# Fitting a helical minibinder to a Ylxp-like protein

This site on a Ylxp-like protein from Heliobacteriaceae mixes greasy strand surfaces with polar groups and charges. A binder must cover the former while compensating the latter for any water it displaces. The candidate here is a helical minibinder of 79 residues.

All structures, and all verdicts on whether binding gains, loses or holds steady, are computed rather than measured.

Target sequence: MSVGYSEVSLRIHGVDSLKGKRRVLKSIVERLRGKFNISVAEVDQHDLWQASVIGLAVVSNDRTHIRQVLDAAVRQIEGSGEVDVVAVDTEVF

Starting binder: SRFKRYIHILEAPIDALEDLVKKTGDEAYKEALEYIEKALEELKELIADASEDDEEVNKQAQEIVIEAMKVFMDVKENN

Here is the predicted structure of the unmutated complex.
Amino acid sequence: MSVGYSEVSLRIHGVDSLKGKRRVLKSIVERLRGKFNISVAEVDQHDLWQASVIGLAVVSNDRTHIRQVLDAAVRQIEGSGEVDVVAVDTEVF
Amino acid sequence: SRFKRYIHILEAPIDALEDLVKKTGDEAYKEALEYIEKALEELKELIADASEDDEEVNKQAQEIVIEAMKVFMDVKENN
């Protein structure tokens, strides 16, 4: 069994408050949890309204599947239109 | 830090299970939540006085995380 973990750094458009940011992130997180069998949460930059870091985790005995799921989840985030993905840092162990 | 990443990985399923327990009251989600909360405590104790360079502690931390994540994914798949 292996765990794959991606930290996804985001820039968030069109928000001017932490409340606006949390609404955008909640939508993204709920869609990811609904579409993928992954663990997802904001893990850093909680106090910034234009930025965030999202942690994604998946467990499997198939490392290829791990990478495929994490890549698909990142592409789902990119497709939201409300955020830009600035960086992705991935570890599998 | 890699130790901080392990903490983040376990905090996410705790948040998700807290929400599922609130919405459903399902005993399986409660049991998984209790397991992962204990795993997070064990992880924090393991790393509290350890160097980030300690490969044996790092291996043990990874095993705690892997087992907790298996519990989380199993309960989601079977409920």
């Amino acid at each position: 069994m292996s765990v794959g973990y991606s930290e996804v750094s985001l820039r968030i458009h069109g928000v001017d408050s932490l409340k606006g940011k949390r609404r955008v992130l909640k939508s993204i997180v709920e869609r990811l949890r609904g579409k993928f069998n992954i663990s997802v949460a904001e893990v850093d930059q909680h106090d910034l309204w234009q930025a965030s870091v999202i942690g994604l985790a998946v467990v499997s005995n198939d490392r290829t599947h791990i990478r495929q799921v994490l890549d698909a989840a990142v592409r789902q985030i990119e497709g939201s239109g409300e955020v830009d993905v600035v960086a992705v840092d991935t570890e599998v162990f | 830090s890699r130790f901080k990443r392990y903490i983040h990985i376990l905090e996410a399923p705790i948040d998700a299970l807290e929400d599922l327990v609130k919405k459903t009251g399902d005993e399986a989600y409660k049991e998984a939540l209790e397991y992962i909360e204990k795993a997070l405590e064990e992880l924090k104790e393991l790393i509290a006085d350890a160097s980030e360079d300690d490969e044996e502690v790092n291996k043990q931390a990874q095993e705690i995380v892997i087992e907790a994540m298996k519990v989380f994914m199993d309960v989601k798949e079977n409920n």

Binder helices 1 and 3 face the target. Each trial makes replacements in the parent, the best binder so far.

## Trial 1

What does Arg5→Met + Tyr6→Met do?

Prediction: The design is a poorer predicted binder, and the parent stays. In helix 1, Met5 still touches target Tyr5, and Met6 still meets target Phe93. Neutral methionine, however, cannot keep arginine's salt bridges to target Asp89 and Glu91. That loss may explain the result, even though binder Arg2 now pairs with Glu91.

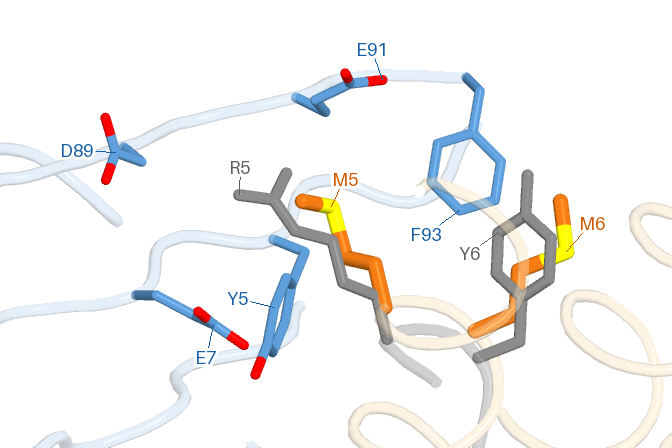
Arg5→Met + Tyr6→Met near target Tyr5, Asp89, Glu91 and Phe93, with old side chains gray, new ones orange and target residues blue. In every panel, a dashed line is a polar contact in that particular model; some don't hold up in repeat predictions, and the text doesn't count them.

## Trial 2

How does Ala16→Thr + Met73→Ser fare?

Prediction: Predicted affinity rises, and both replacements are carried forward. In helix 1, Ala16 only grazes target Arg33, whereas threonine rests against it and forms a hydrogen bond. In helix 3, Ser73 trades methionine's packing against target Asn37, Ile38 and Val59 for hydrogen bonding to Asn37. Small hydroxyl groups seem to suit these polar partners, though neither replacement can be credited alone.

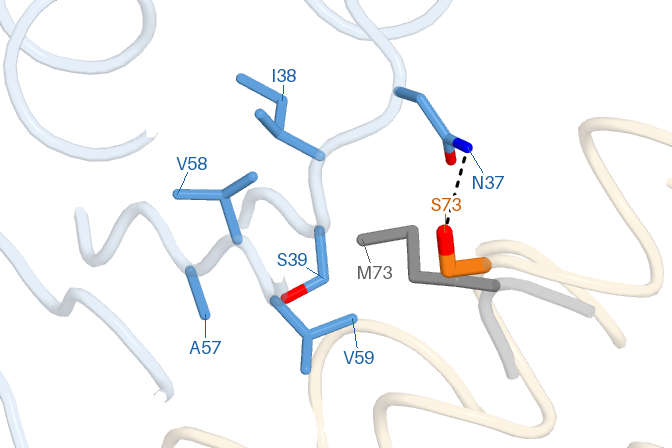
Met73→Ser beside target Asn37, Ile38 and Val59.

## Trial 3

What follows from Ile9→Trp + Lys70→Ile?

Prediction: The pair is predicted to impair binding severely and is dropped. Ile9 in helix 1 lies against target Tyr5 and Phe93; tryptophan also reaches target Val3, Gly4 and Glu91. Position 70 still touches target Met1, but binder Ser73 loses a hydrogen bond to target Asn37. The bulky ring may disturb how the helices sit.

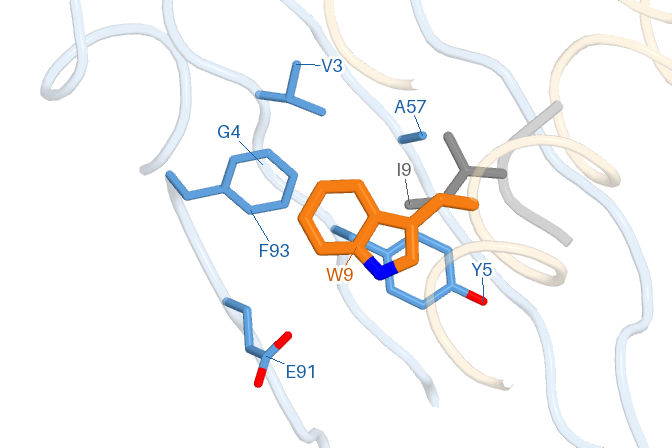
Ile9→Trp among target Val3, Tyr5, Glu91 and Phe93.

## Trial 4

What is the effect of Ala12→Arg?

Prediction: Predicted affinity falls sharply, so alanine stays. Ala12 in helix 1 nestles against target Ser39, Val40 and Ala41, of which arginine keeps only Ala41. Binder Thr16 also loses its hold on target Arg33. A long, charged side chain probably fits badly where helix and strand lie so close.

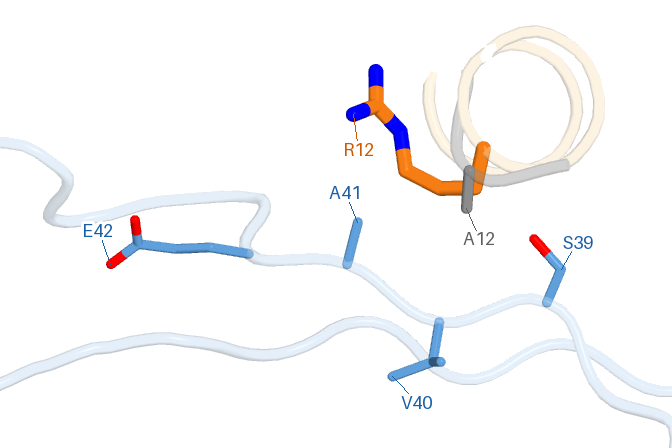
Ala12→Arg beside target Ser39, Val40 and Ala41.

## Trial 5

How does Arg5→Asn + Met69→Arg compare with the parent?

Prediction: It is a far poorer predicted binder and is set aside. Asn5 gives up the salt bridges to target Glu7, Asp89 and Glu91. Met69 in helix 3 covers target Val3, Ala57, Val58 and Val59; arginine retains only Val3 and adds a hydrogen bond to target Ser39. Removing a paired charge and putting a charge on a greasy patch could both be costly.

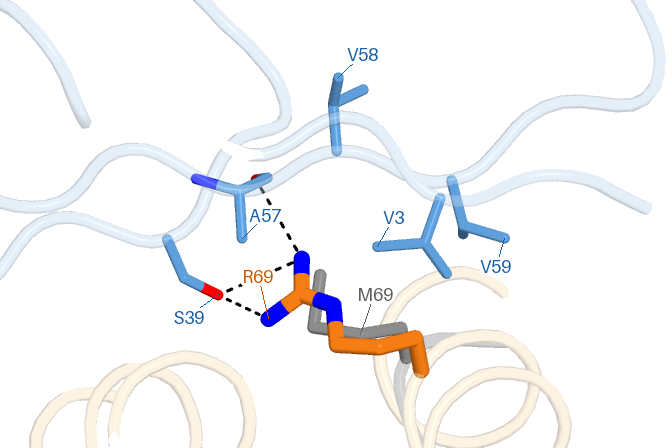
Met69→Arg near target Val3, Ser39, Ala57 and Val59.

## Trial 6

What happens with His8→Tyr?

Prediction: This replacement is predicted to improve binding and joins the parent. Either ring on helix 1 touches target Val43, but tyrosine also hydrogen-bonds to its backbone. Binder Ile9 gains contact with target Ala57, and binder Met69 with target Ser39. The benefit may come from tyrosine's longer reach, closer packing nearby, or both.

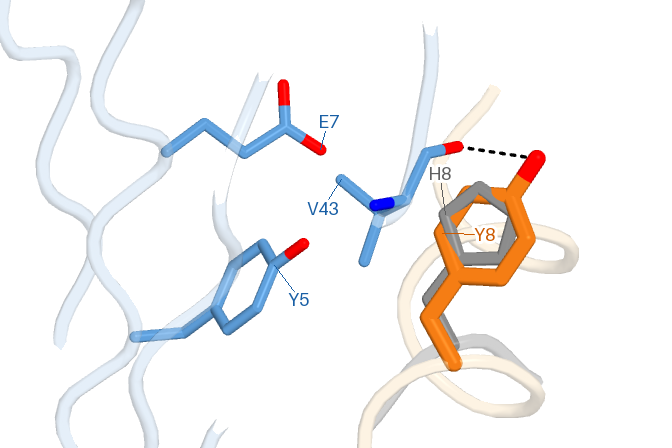
His8→Tyr beside target Tyr5, Glu7 and Val43.

## Trial 7

Does Phe72→Tyr + Lys76→Trp change anything?

Prediction: Predicted affinity holds about level, and the parent stays. In helix 3, Tyr72 still touches target Ser39 but swaps packing against target Ile38 for a hydrogen bond to its backbone. Trp76 loses lysine's bond to the backbone of target Arg33 and leans on target Phe36 and Asn37. These exchanges may offset each other.

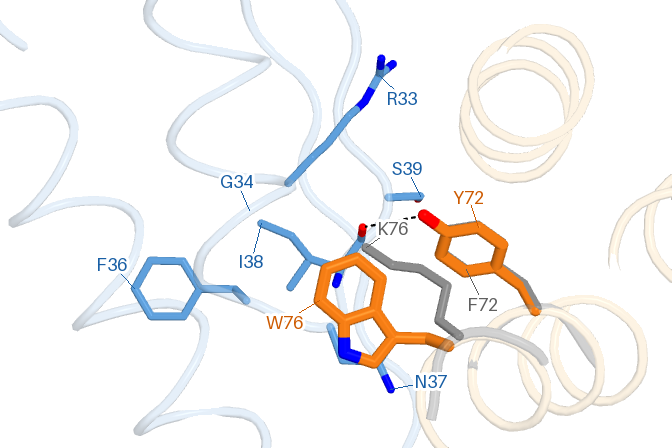
Phe72→Tyr + Lys76→Trp near target Arg33, Phe36, Asn37 and Ile38.

## Trial 8

What comes of Ile66→Asn + Phe72→Leu?

Prediction: The pair is predicted to be very harmful and is discarded. Ile66 in helix 3 covers target Met1, Val3 and Phe93, while asparagine scarcely reaches Phe93. The binder docks differently, with Leu72 against target Met1 instead of Ile38 and Ser39. Losing a hydrophobic anchor or the aromatic ring could cause the shift.

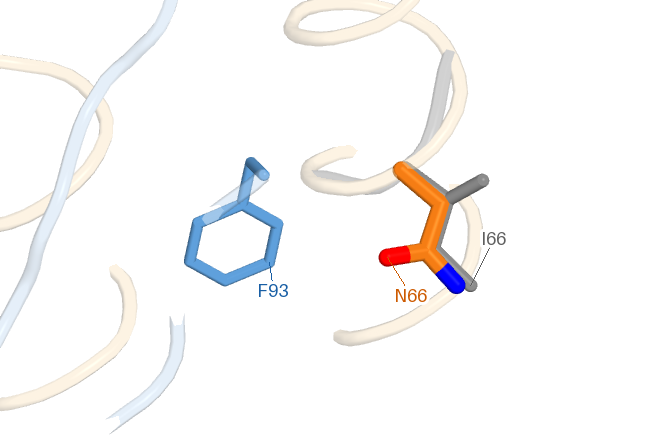
Ile66→Asn near target Phe93, with the old binder overlaid on the new pose.

## Trial 9

How does Ile9→Ala + Ile66→Val fare?

Prediction: It is predicted to be harmless but is not adopted. Val66 keeps isoleucine's partners, target Met1, Val3 and Phe93. Ala9 retains target Tyr5 while losing Ala57 and Phe93, and binder Tyr8 picks up contacts with target Tyr5 and Asp44. Smaller nonpolar side chains appear tolerable at both replaced positions.

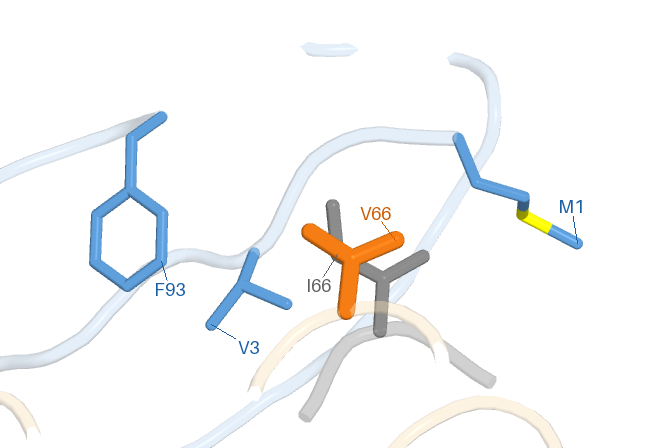
Ile66→Val beside target Met1, Val3 and Phe93.

## Trial 10

What does Glu41→Lys do?

Prediction: Modelled binding is essentially unchanged, so the parent stays. Position 41 lies in helix 2, and neither side chain makes lasting contact with the target, which probably explains why reversing the charge matters so little.

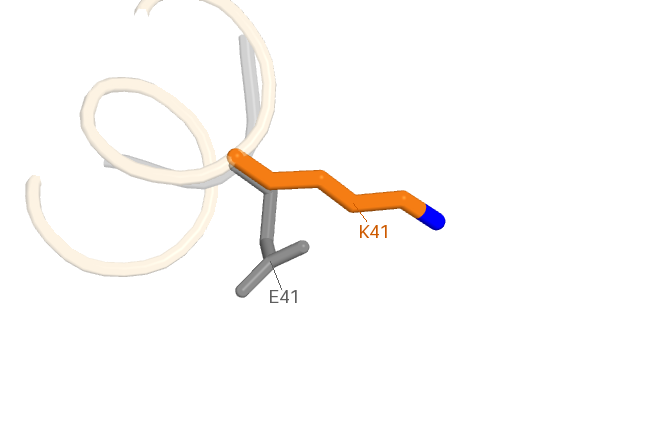
Glu41→Lys, with no target residue near enough to be drawn.

## Trial 11

What follows from Tyr8→Val + Ala12→Ile?

Prediction: The design is a comparable predicted binder and does not displace the parent. Val8 touches target Val43 without tyrosine's hydrogen bond. Ile12 extends alanine's packing from target Ser39 and Val40 to Ala41, Val43 and Gly55. The added coverage may balance what position 8 gives up.

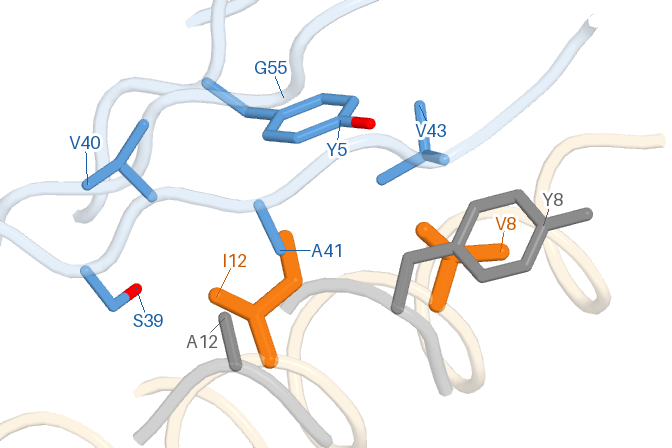
Tyr8→Val + Ala12→Ile near target Ser39, Ala41, Val43 and Gly55.

## Trial 12

What happens with Ala12→Val + Ile66→Lys?

Prediction: Predicted affinity falls steeply, and neither replacement is kept. Val12 adds contact with target Ala41 and Gly55. Lys66 loses target Met1 and brings a charge to nonpolar Val3 and Phe93. Lysine is the likelier cause, since position 12 accepts the larger isoleucine in trial 11, but the effects are not separated.

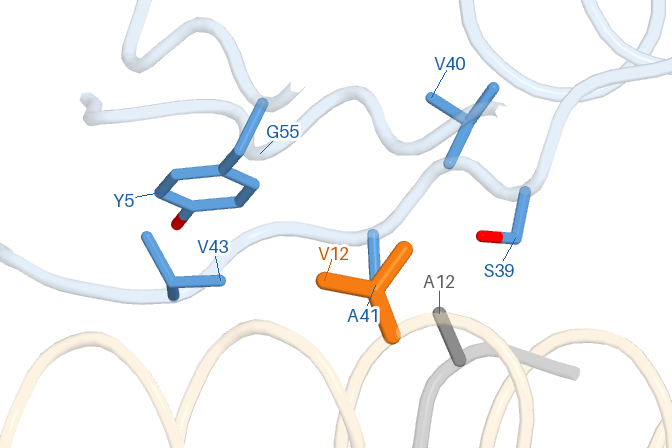
Ala12→Val beside target Ser39, Val40, Ala41 and Gly55.

## Trial 13

What is the effect of Met69→Trp?

Prediction: It is predicted to impair binding greatly, so methionine stays. Flexible Met69 fits among target Val3, Ser39, Ala57, Val58 and Val59. With tryptophan, the binder cannot be placed reliably, leaving its contacts unknown. The rigid ring may simply be too large.

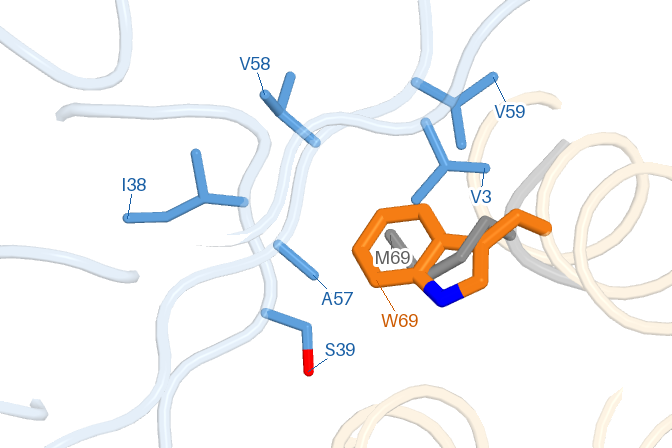
Met69→Trp near target Val3, Ser39, Ala57 and Val59.

## Trial 14

How does Val65→Trp compare with the parent?

Prediction: This much poorer predicted binder is dropped. Val65 in helix 3 touches target Phe93, and tryptophan adds target Val3. However, binder Ile66 loses target Met1 and Phe93, and binder Ile9 loses target Ala57. The ring seems to gain its contact by displacing its neighbours.

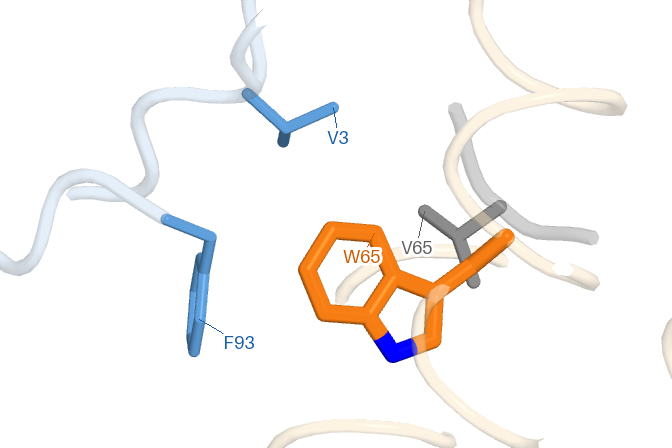
Val65→Trp beside target Val3 and Phe93.

## Trial 15

What comes of Lys70→His?

Prediction: The replacement is predicted to be neutral, and lysine stays. Both side chains reach from helix 3 to target Met1, suggesting that this contact does not need lysine's charge.

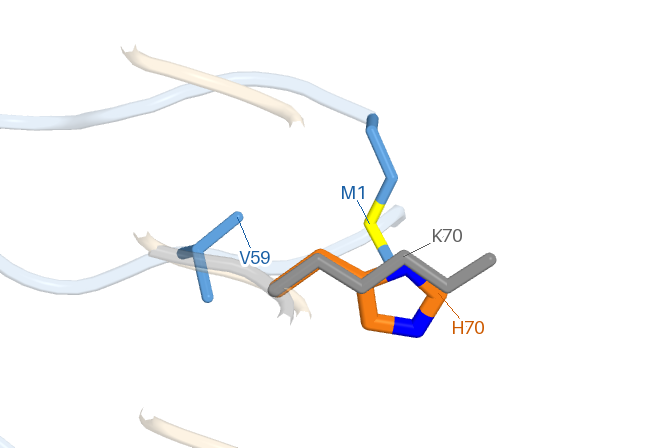
Lys70→His near target Met1 and Val59.

## Trial 16

What does Arg5→Lys + Ala12→Thr do?

Prediction: Together they are predicted to be helpful, and both are kept. Lys5 preserves the salt bridges to target Asp89 and Glu91 while letting go of Tyr5 and Glu7. Thr12 keeps alanine's contacts, adds target Ala41 and Gly55, and hydrogen-bonds to target Ser39. Binder Thr16 also gains a bond to the backbone of target Val40. A compact hydroxyl side chain plausibly suits this partly polar strand, although its contribution is not isolated.

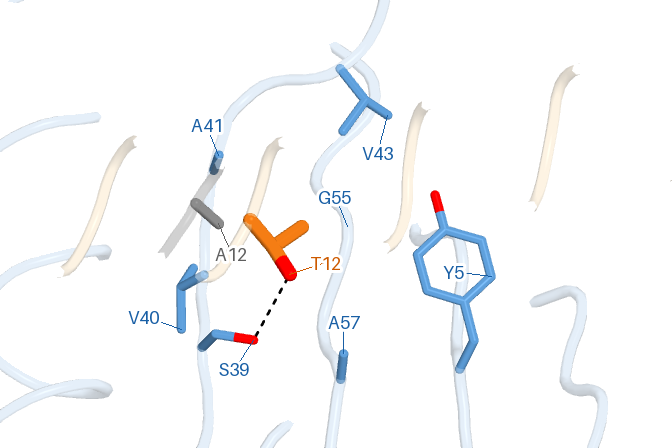
Ala12→Thr beside target Ser39, Val40, Ala41 and Gly55.

## The resulting design

The best design, from trial 16, carries Arg5→Lys + His8→Tyr + Ala12→Thr + Ala16→Thr + Met73→Ser. It is a far better predicted binder than the starting design, and its interface is modelled with confidence.

Final binder: SRFKKYIYILETPIDTLEDLVKKTGDEAYKEALEYIEKALEELKELIADASEDDEEVNKQAQEIVIEAMKVFSDVKENN

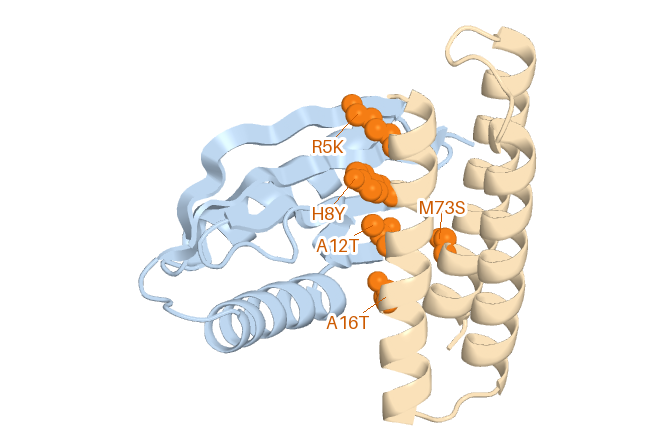
The whole final complex, with the target pale blue, the binder pale orange and side chains that differ from the start as orange spheres.

## What this target wants

The predictions favor moderately sized hydrophobic side chains over target Val3, Tyr5, Ala57, Val59 and Phe93. On the binder, that means Met69, Val65, isoleucine or valine at 66, and isoleucine or alanine at 9.

Around this core, they favor a positive charge at binder position 5, facing target Asp89 and Glu91, along with tyrosine at 8 and an aromatic ring at 72. Small hydroxyl side chains at 12, 16 and 73 suit the region around target Arg33, Asn37 and Ser39. Several of these preferences rest on paired replacements and remain tentative.

The clearest things to avoid are arginine at 12 and tryptophan at 65 or 69. Paired trials also argue against tryptophan at 9, a neutral residue at 5, and polar or charged residues at 66 or 69.